Side-chain replacements in a minibinder against a Winkia response regulatory domain

The target is a response regulatory domain-containing protein from Winkia.

Target sequence: MASEQNPVELLVYSDDKETRETIITAVGHRPGKGLPPVRWHEVATPVAALEAVEEKVFPVAVLDGETAKTSGLVLAKTIADTIDEDHIPAFIFTIARPQDQWLANFSKAAACVPLPIDPKQMQEAVAEVLRQKQ

Starting minibinder sequence: MITREQVDRIIELAGKYGPNDETGKRMMDILVAFEEGNYKEAEKLIEEFIEEMRKKSERYAELADKIEEILQ

Co-folded model of the target and the binder:
Amino acid sequence: MASEQNPVELLVYSDDKETRETIITAVGHRPGKGLPPVRWHEVATPVAALEAVEEKVFPVAVLDGETAKTSGLVLAKTIADTIDEDHIPAFIFTIARPQDQWLANFSKAAACVPLPIDPKQMQEAVAEVLRQKQ
Amino acid sequence: MITREQVDRIIELAGKYGPNDETGKRMMDILVAFEEGNYKEAEKLIEEFIEEMRKKSERYAELADKIEEILQ
């Protein structure tokens, strides 16, 4: 079994299962030509997200900016402040409010995808970040 | 007590006034404190940001005055 045949593992954070499923479906099994298939690690809480990034390297994490408690922006800051640099994913945020977009930009987001999620936009955002990491 | 709506409005307003990297850092600190339930800390950080903005205004006014003096 060759490693380039194995899926790349991506992280998705939201406290809402439907939101996670929307993201996963939008990106699809293979997000772009020349890219590996993807597999998702789903987390619903900040604690689970922190544990996951400590244990595995995820090239991309898609973080929901509209969670009920800890927003994706605050989670990303916690990860960046406390996790080894080698384990910090590129962050893609979903955002609903203008203030989140400008603030995500200052937080060095790899991309922002506005709600409601356009599947092509979400897929291309993930694909582009993965291409940059090849 | 500070509310989520107030925090959101402050962040939106800050974004409209040409924020620099320090503005972004200040707004993230406020948001983190608020989301952690540290409402008094969030309020303190907001007050510190207001003071910083007032000090900057004073410095720019001073600079403008000094430049006008050179043009005499």
């Amino acid at each position: 079994m060759a490693s380039e045949q194995n899926p790349v593992e991506l992280l998705v954070y939201s406290d809402d299962k439907e939101t996670r499923e929307t993201i996963i479906t939008a990106v699809g099994h293979r997000p772009g030509k020349g890219l590996p298939p993807v597999r998702w690690h789903e987390v619903a809480t900040p604690v689970a997200a922190l544990e996951a990034v400590e244990e595995k390297v995820f090239p991309v994490a898609v973080l929901d900016g509209e969670t009920a408690k800890t927003s994706g922006l605050v989670l990303a800051k916690t990860i960046a402040d406390t996790i080894d640099e080698d384990h910090i994913p590129a962050f893609i945020f979903t955002i609903a409010r203008p203030q989140d977009q400008w603030l995500a930009n200052f937080s060095k987001a790899a991309a922002c995808v506005p709600l409601p999620i356009d599947p092509k936009q979400m897929q291309e955002a993930v694909a582009e970040v993965l291409r940059q990491k090849q | 007590m500070i509310t989520r709506e107030q925090v959101d409005r402050i962040i939106e307003l800050a974004g409209k006034y040409g924020p620099n990297d320090e503005t972004g850092k200040r707004m993230m600190d406020i948001l983190v404190a608020f989301e952690e339930g540290n409402y008094k800390e969030a309020e303190k950080l907001i007050e510190e940001f207001i003071e910083e903005m007032r000090k900057k205004s004073e410095r720019y006014a001073e600079l403008a005055d000094k430049i006008e003096e050179i043009l005499q």

All structures and binding effects described here were predicted by computation, not measured in a laboratory.

The first design made the replacements M27->E and L31->D in the binder's second helix, and it underperformed the start badly in silico. M27 had rested against the target's W102, and L31 against the target's V74. With acids in both places, no reliable bound arrangement was found, plausibly because burying charges against nonpolar side chains is costly. The starting sequence remained the working design, the one on which further replacements were made.

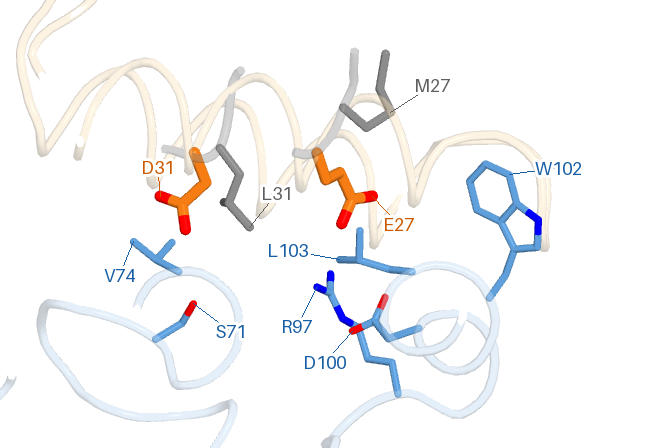
M27->E and L31->D near target V74, W102 and L103, with old side chains in gray, new ones in orange and target residues in blue. These views use one predicted model apiece and draw its polar contacts as dashes; the text goes by what most predictions agree on, which may be fewer bonds.

With I11->L in the first helix and E35->R in the second, predicted binding was greatly reduced. I11 had touched target Q99, W102 and L103 and made a backbone hydrogen bond with W102, while E35 had hydrogen-bonded to the target's S71. The new complex could not be modelled with confidence, so either the altered branching or the reversed charge may have been responsible.

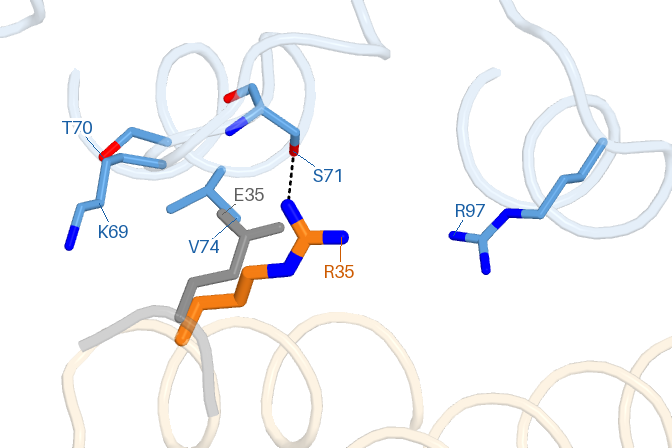
E35->R near target K69, S71 and V74.

The next design combined E12->L in the first helix with G24->A in the second and came out ahead in the prediction. E12 had only grazed target Q99, whereas L12 lay against both P98 and Q99. A24 settled on target W102 and F106, which glycine had scarcely reached, and binder T23 also gained contact with W102. Both replacements added nonpolar surface, and alanine generally steadies a helix, so either could have helped. Both entered the working design.

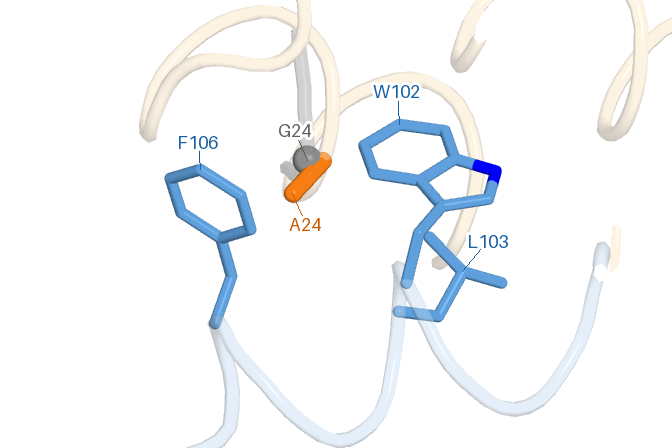
G24->A beside target W102, L103 and F106.

R4->W and D8->Q, both in the first helix, were strongly disfavored by the calculation. Tryptophan removed a positive charge close to the target's R97 but hardly touched that residue. Glutamine still lay against R97 but could not keep the salt bridge of D8. Binder L12 also lost target P98, and binder T23 lost W102. Relieving a repulsion apparently did not compensate for these losses.

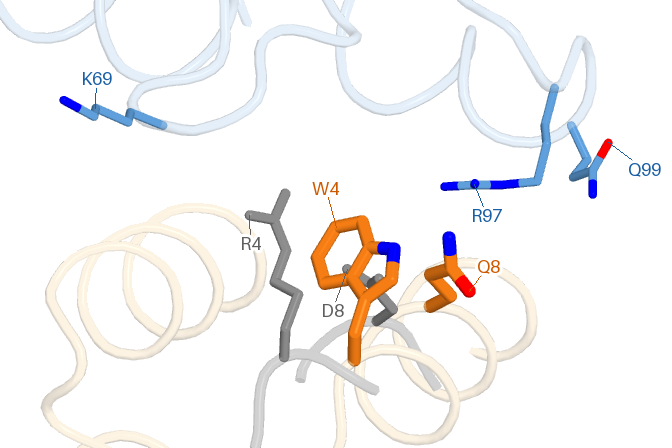
R4->W and D8->Q near target K69, R97 and Q99.

A design carrying E36->N in the second helix and S57->G in a loop outperformed the working design in silico. Neither position touched the target consistently, before or after, so the contacts do not explain the gain. An effect on the binder's own fold or charge is possible. Both replacements were carried forward.

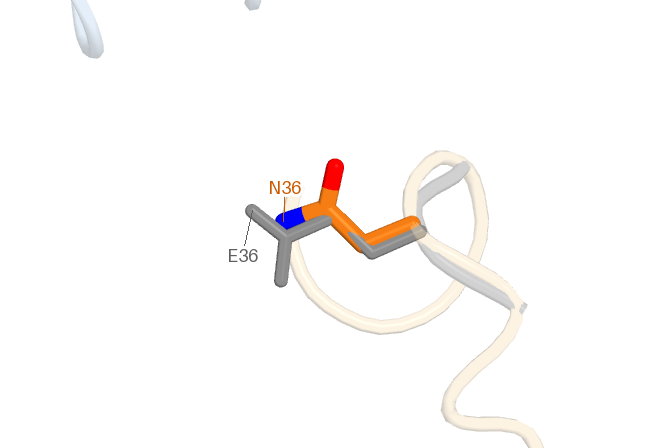
E36->N, with no target residue close enough to be drawn.

Pairing A14->D in the first helix with E35->Q in the second left the design far behind in the prediction. The faint contact of A14 with target W102 disappeared. Q35 kept the hydrogen bonds to target S71 and the contact with V74, though it packed less against S71. Binder D21 and T23 lost target F106 and W102, respectively. An aspartate close to this aromatic patch may have unsettled it, or the charge of E35 may have mattered.

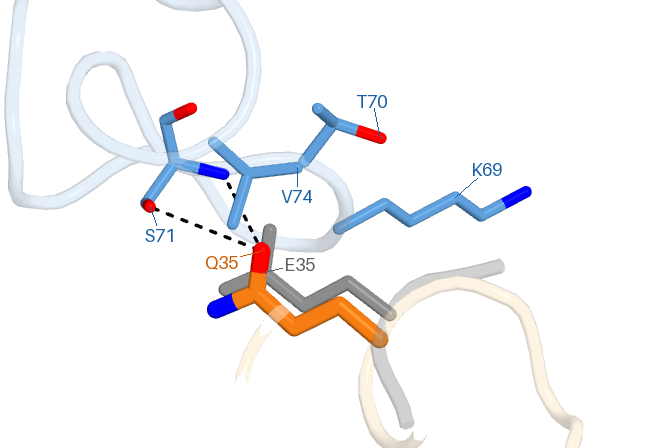
E35->Q beside target K69, S71 and V74.

G15->E in the first helix, together with E35->K, sharply reduced predicted binding. No trustworthy complex emerged. G15 had just brushed target W102, where a glutamate might be crowded, and lysine cannot accept hydrogen bonds from target S71 as glutamate can. Each replacement of E35 had removed its negative charge, but each had a partner that could share the blame.

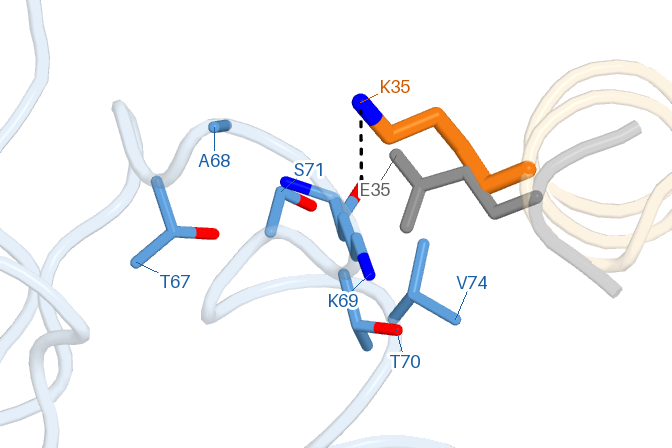
E35->K near target K69, T70, S71 and V74.

After M27->A and D29->N in the second helix, predicted binding was essentially unchanged. A27 still touched target W102, and N29 made a marginal new contact with target K77. Binder A14 gained W102, while binder T23 lost it and binder M28 lost target L73. The packing seemed able to rearrange around a smaller residue at position 27. Neither replacement was kept.

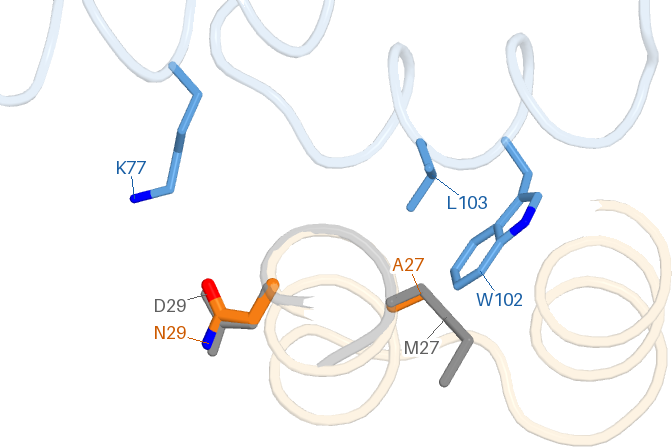
M27->A and D29->N near target K77, W102 and L103.

The design with M27->F and L31->I underperformed by a wide margin in silico. F27 still met target W102, and I31 still met target V74. However, binder T23 and A24 lost W102, and binder P19 lost a contact it had acquired with target F106. A rigid ring or a branch close to the backbone may have displaced these neighbors, which suggests that shape mattered as well as nonpolar character.

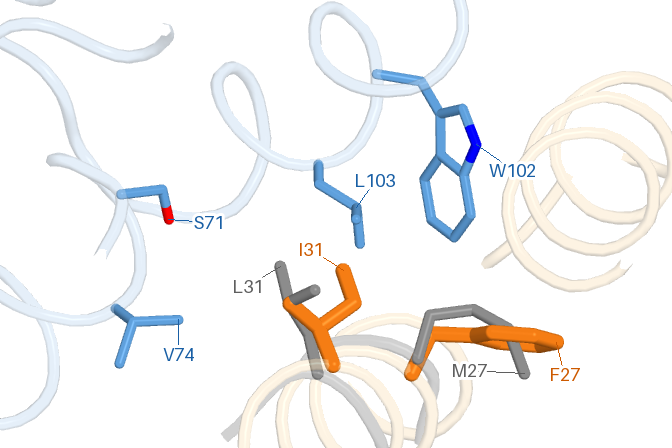
M27->F and L31->I facing target V74, W102 and L103.

A24->L with L31->M was heavily disfavored by the calculation. L24 touched target L103 and F106 in place of W102 and F106. M31 reached target L73 as well as V74, and binder D8 gained a hydrogen bond to target Q99. These additions did not explain the decline. Leucine may have been too large for a space that suited alanine, although M31 could also have contributed.

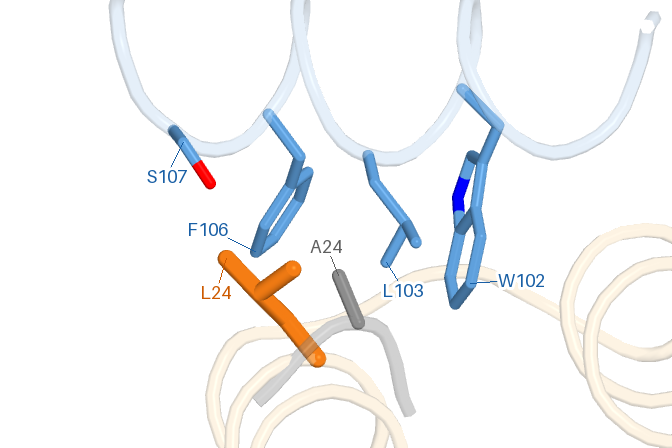
A24->L among target W102, L103 and F106.

Predicted binding improved with K16->E in the first helix and D21->N in the second. Position 16 had no lasting contact with the target in either form, and N21 lay against target F106 as D21 had. A neutral amide may be easier to place beside an aromatic ring than a charged carboxylate, but the unchanged contacts left the cause open. Both replacements joined the working design.

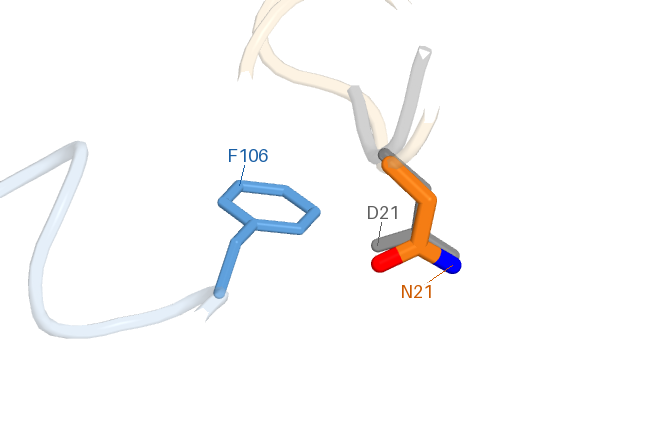
D21->N next to target F106.

The combination of T23->I and M27->A in the second helix came out well behind in the prediction. I23 only skimmed target W102, against which T23 had rested. A27 kept its contact with W102 and binder A14 gained one, but binder I11 lost target L103 and binder M28 lost target V74. Since M27->A had been tolerated earlier, the cost might have come from I23 or from the combination.

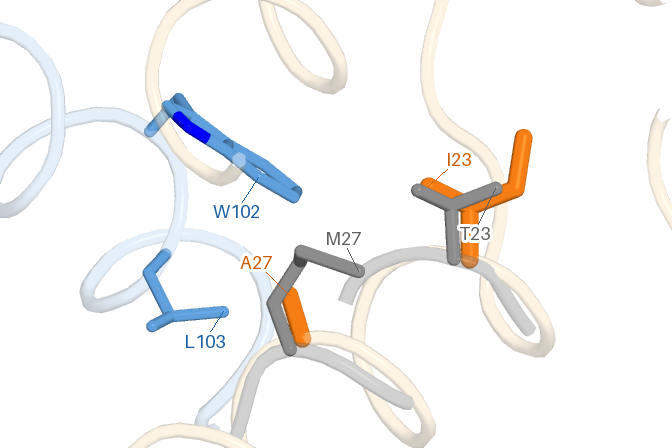
T23->I and M27->A near target W102 and L103.

L12->K in the first helix and V32->Y in the second reduced predicted binding. K12 kept target Q99 but lost P98, whose nonpolar ring probably suited leucine better. Y32 touched the same target residues as valine, V74 and K77, so its extra bulk found no new partner.

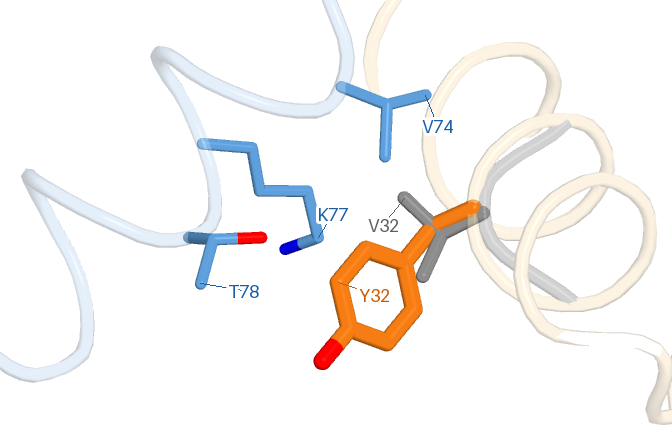
V32->Y beside target V74, K77 and T78.

T23->I, this time with M53->L in the third helix, came out about level in the prediction and was not adopted. I23 again made only glancing contact with target W102, position 53 stayed clear of the target, and binder E35 lost some packing against target S71. T23->I and M27->A had thus each been tolerated with another partner, but not together. Perhaps the binder could afford to loosen its hold on W102 at one position only.

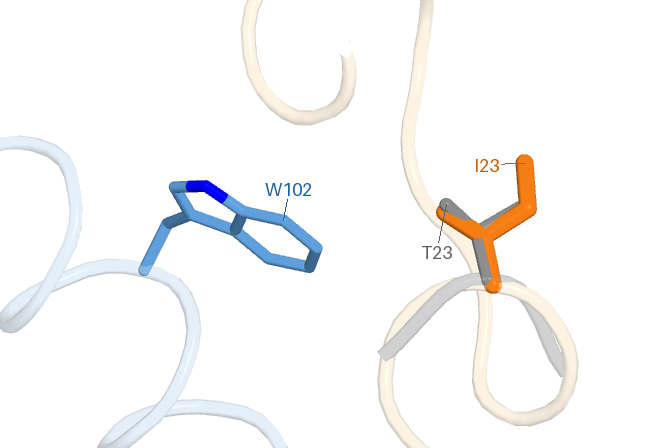
T23->I beside target W102.

With D8->F and L12->Y in the first helix, the design fell far behind in the prediction. F8 lay against target R97 without a salt bridge, and Y12 kept target Q99 but not P98. Binder M28 gained target F106, but binder P19 lost it, and the backbone hydrogen bond between binder I11 and target W102 disappeared. As with D8->Q, loss of the charge pair accompanied a large decline, though neither replacement was tested alone.

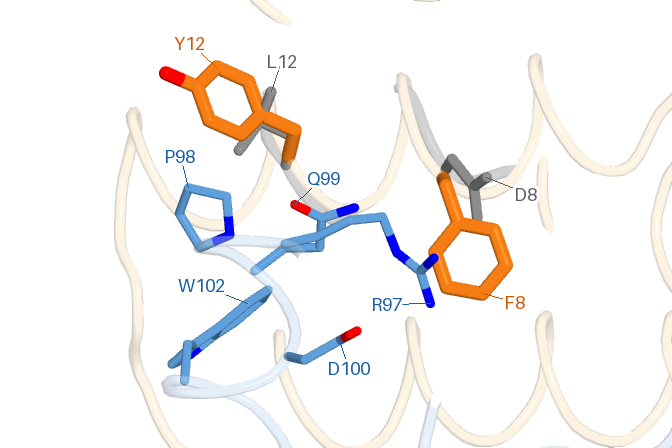
D8->F and L12->Y near target R97, P98, Q99 and W102.

The calculation strongly disfavored N21->Q combined with A24->L. Q21 traded packing on target F106 for a hydrogen bond to its backbone. L24 touched target W102, L103 and F106, while binder M28 lost target V74. Leucine here had now accompanied a large decline whether or not it reached W102, consistent with its bulk propping the second helix away from the target.

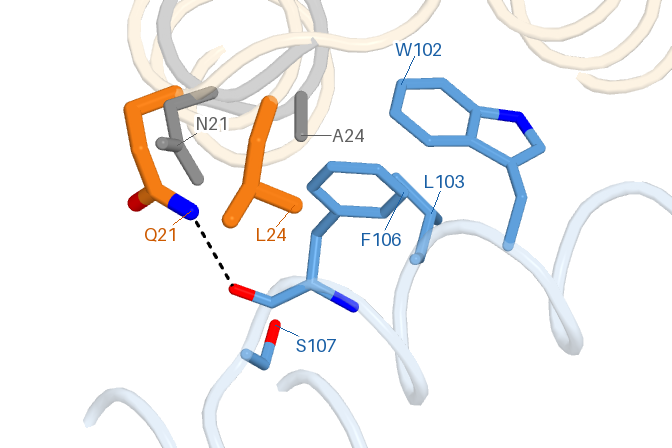
N21->Q and A24->L near target W102, L103 and F106.

P19->D, in the loop between the first two helices, and V32->M together lowered predicted binding substantially. P19 had touched target W102 and F106, but D19 reached only W102. M32 kept valine's contacts with target V74 and K77. Exchanging a rigid, nonpolar ring for a charge beside two aromatic residues was a plausible cause, though the longer methionine could not be excluded.

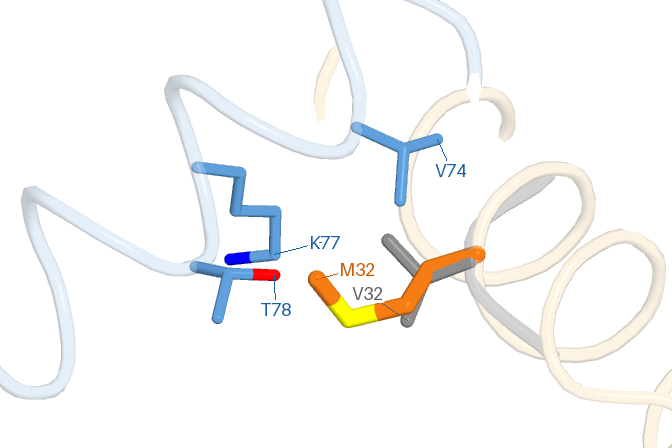
V32->M beside target V74, K77 and T78.

A design with L12->E and M28->L markedly underperformed in silico. Restoring glutamate at position 12 gave up target P98, as lysine and tyrosine had. M28 had spanned target L73, V74, K77 and L103, whereas L28 touched only K77 and L103. Methionine's long, flexible chain probably reached between the two target helices in a way that branched leucine could not.

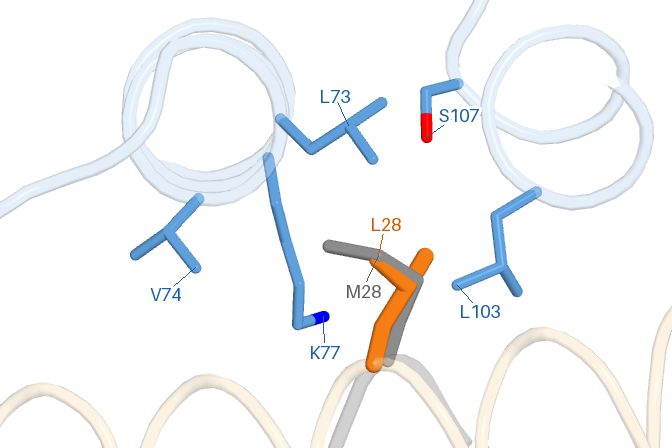
M28->L among target L73, V74, K77 and L103.

When P19->D was paired with A24->S, predicted binding was again much reduced. D19 once more lost target F106. S24 kept target W102 and F106 but brought a polar hydroxyl to those rings, and binder M28 lost target L73 and V74. Because both designs with D19 had declined steeply, the part played by serine remained uncertain.

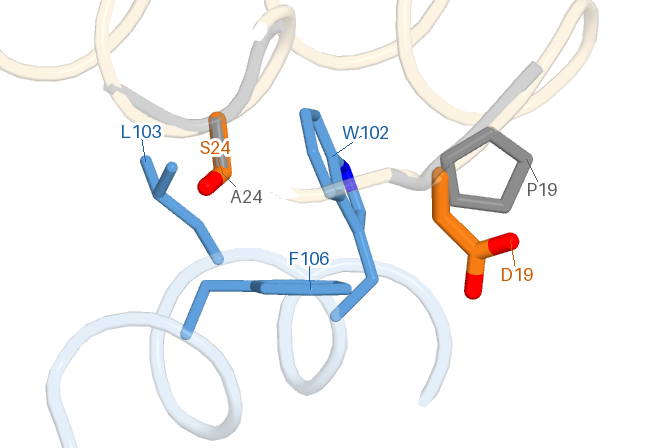
P19->D and A24->S near target W102, L103 and F106.

The best design overall carried E12->L, K16->E, D21->N, G24->A, E36->N and S57->G. It far outperformed the start in silico, and its interface was predicted with confidence.

Final sequence: MITREQVDRIILLAGEYGPNNETAKRMMDILVAFENGNYKEAEKLIEEFIEEMRKKGERYAELADKIEEILQ

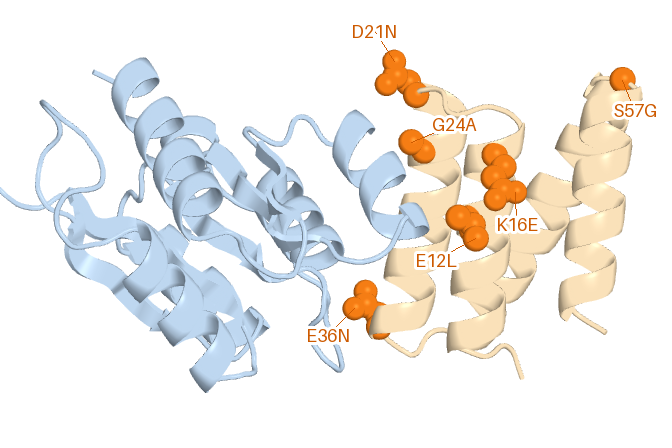
The whole final complex, with the target in pale blue, the binder in pale orange and side chains that differ from the start as orange spheres.

The predictions favor a binder that closely covers the target's W102, L103 and F106. That means I11, a rigid P19, a small nonpolar A24 and perhaps a neutral N21, supported by T23 and M27, which seemed replaceable separately but not together. Around the target's V74, they favor a flexible M28 and the aliphatic L31 and V32. At the edges, they favor L12 against target P98, an acidic D8 paired with target R97, and E35 hydrogen-bonded to target S71.

The calculations argue against placing charges on the nonpolar patches, removing the acids at binder positions 8 and 35, or adding bulk at 24, 27 and 32. Because replacements always came in pairs, these preferences are inferences, and a good fit appeared to count for more than additional contacts.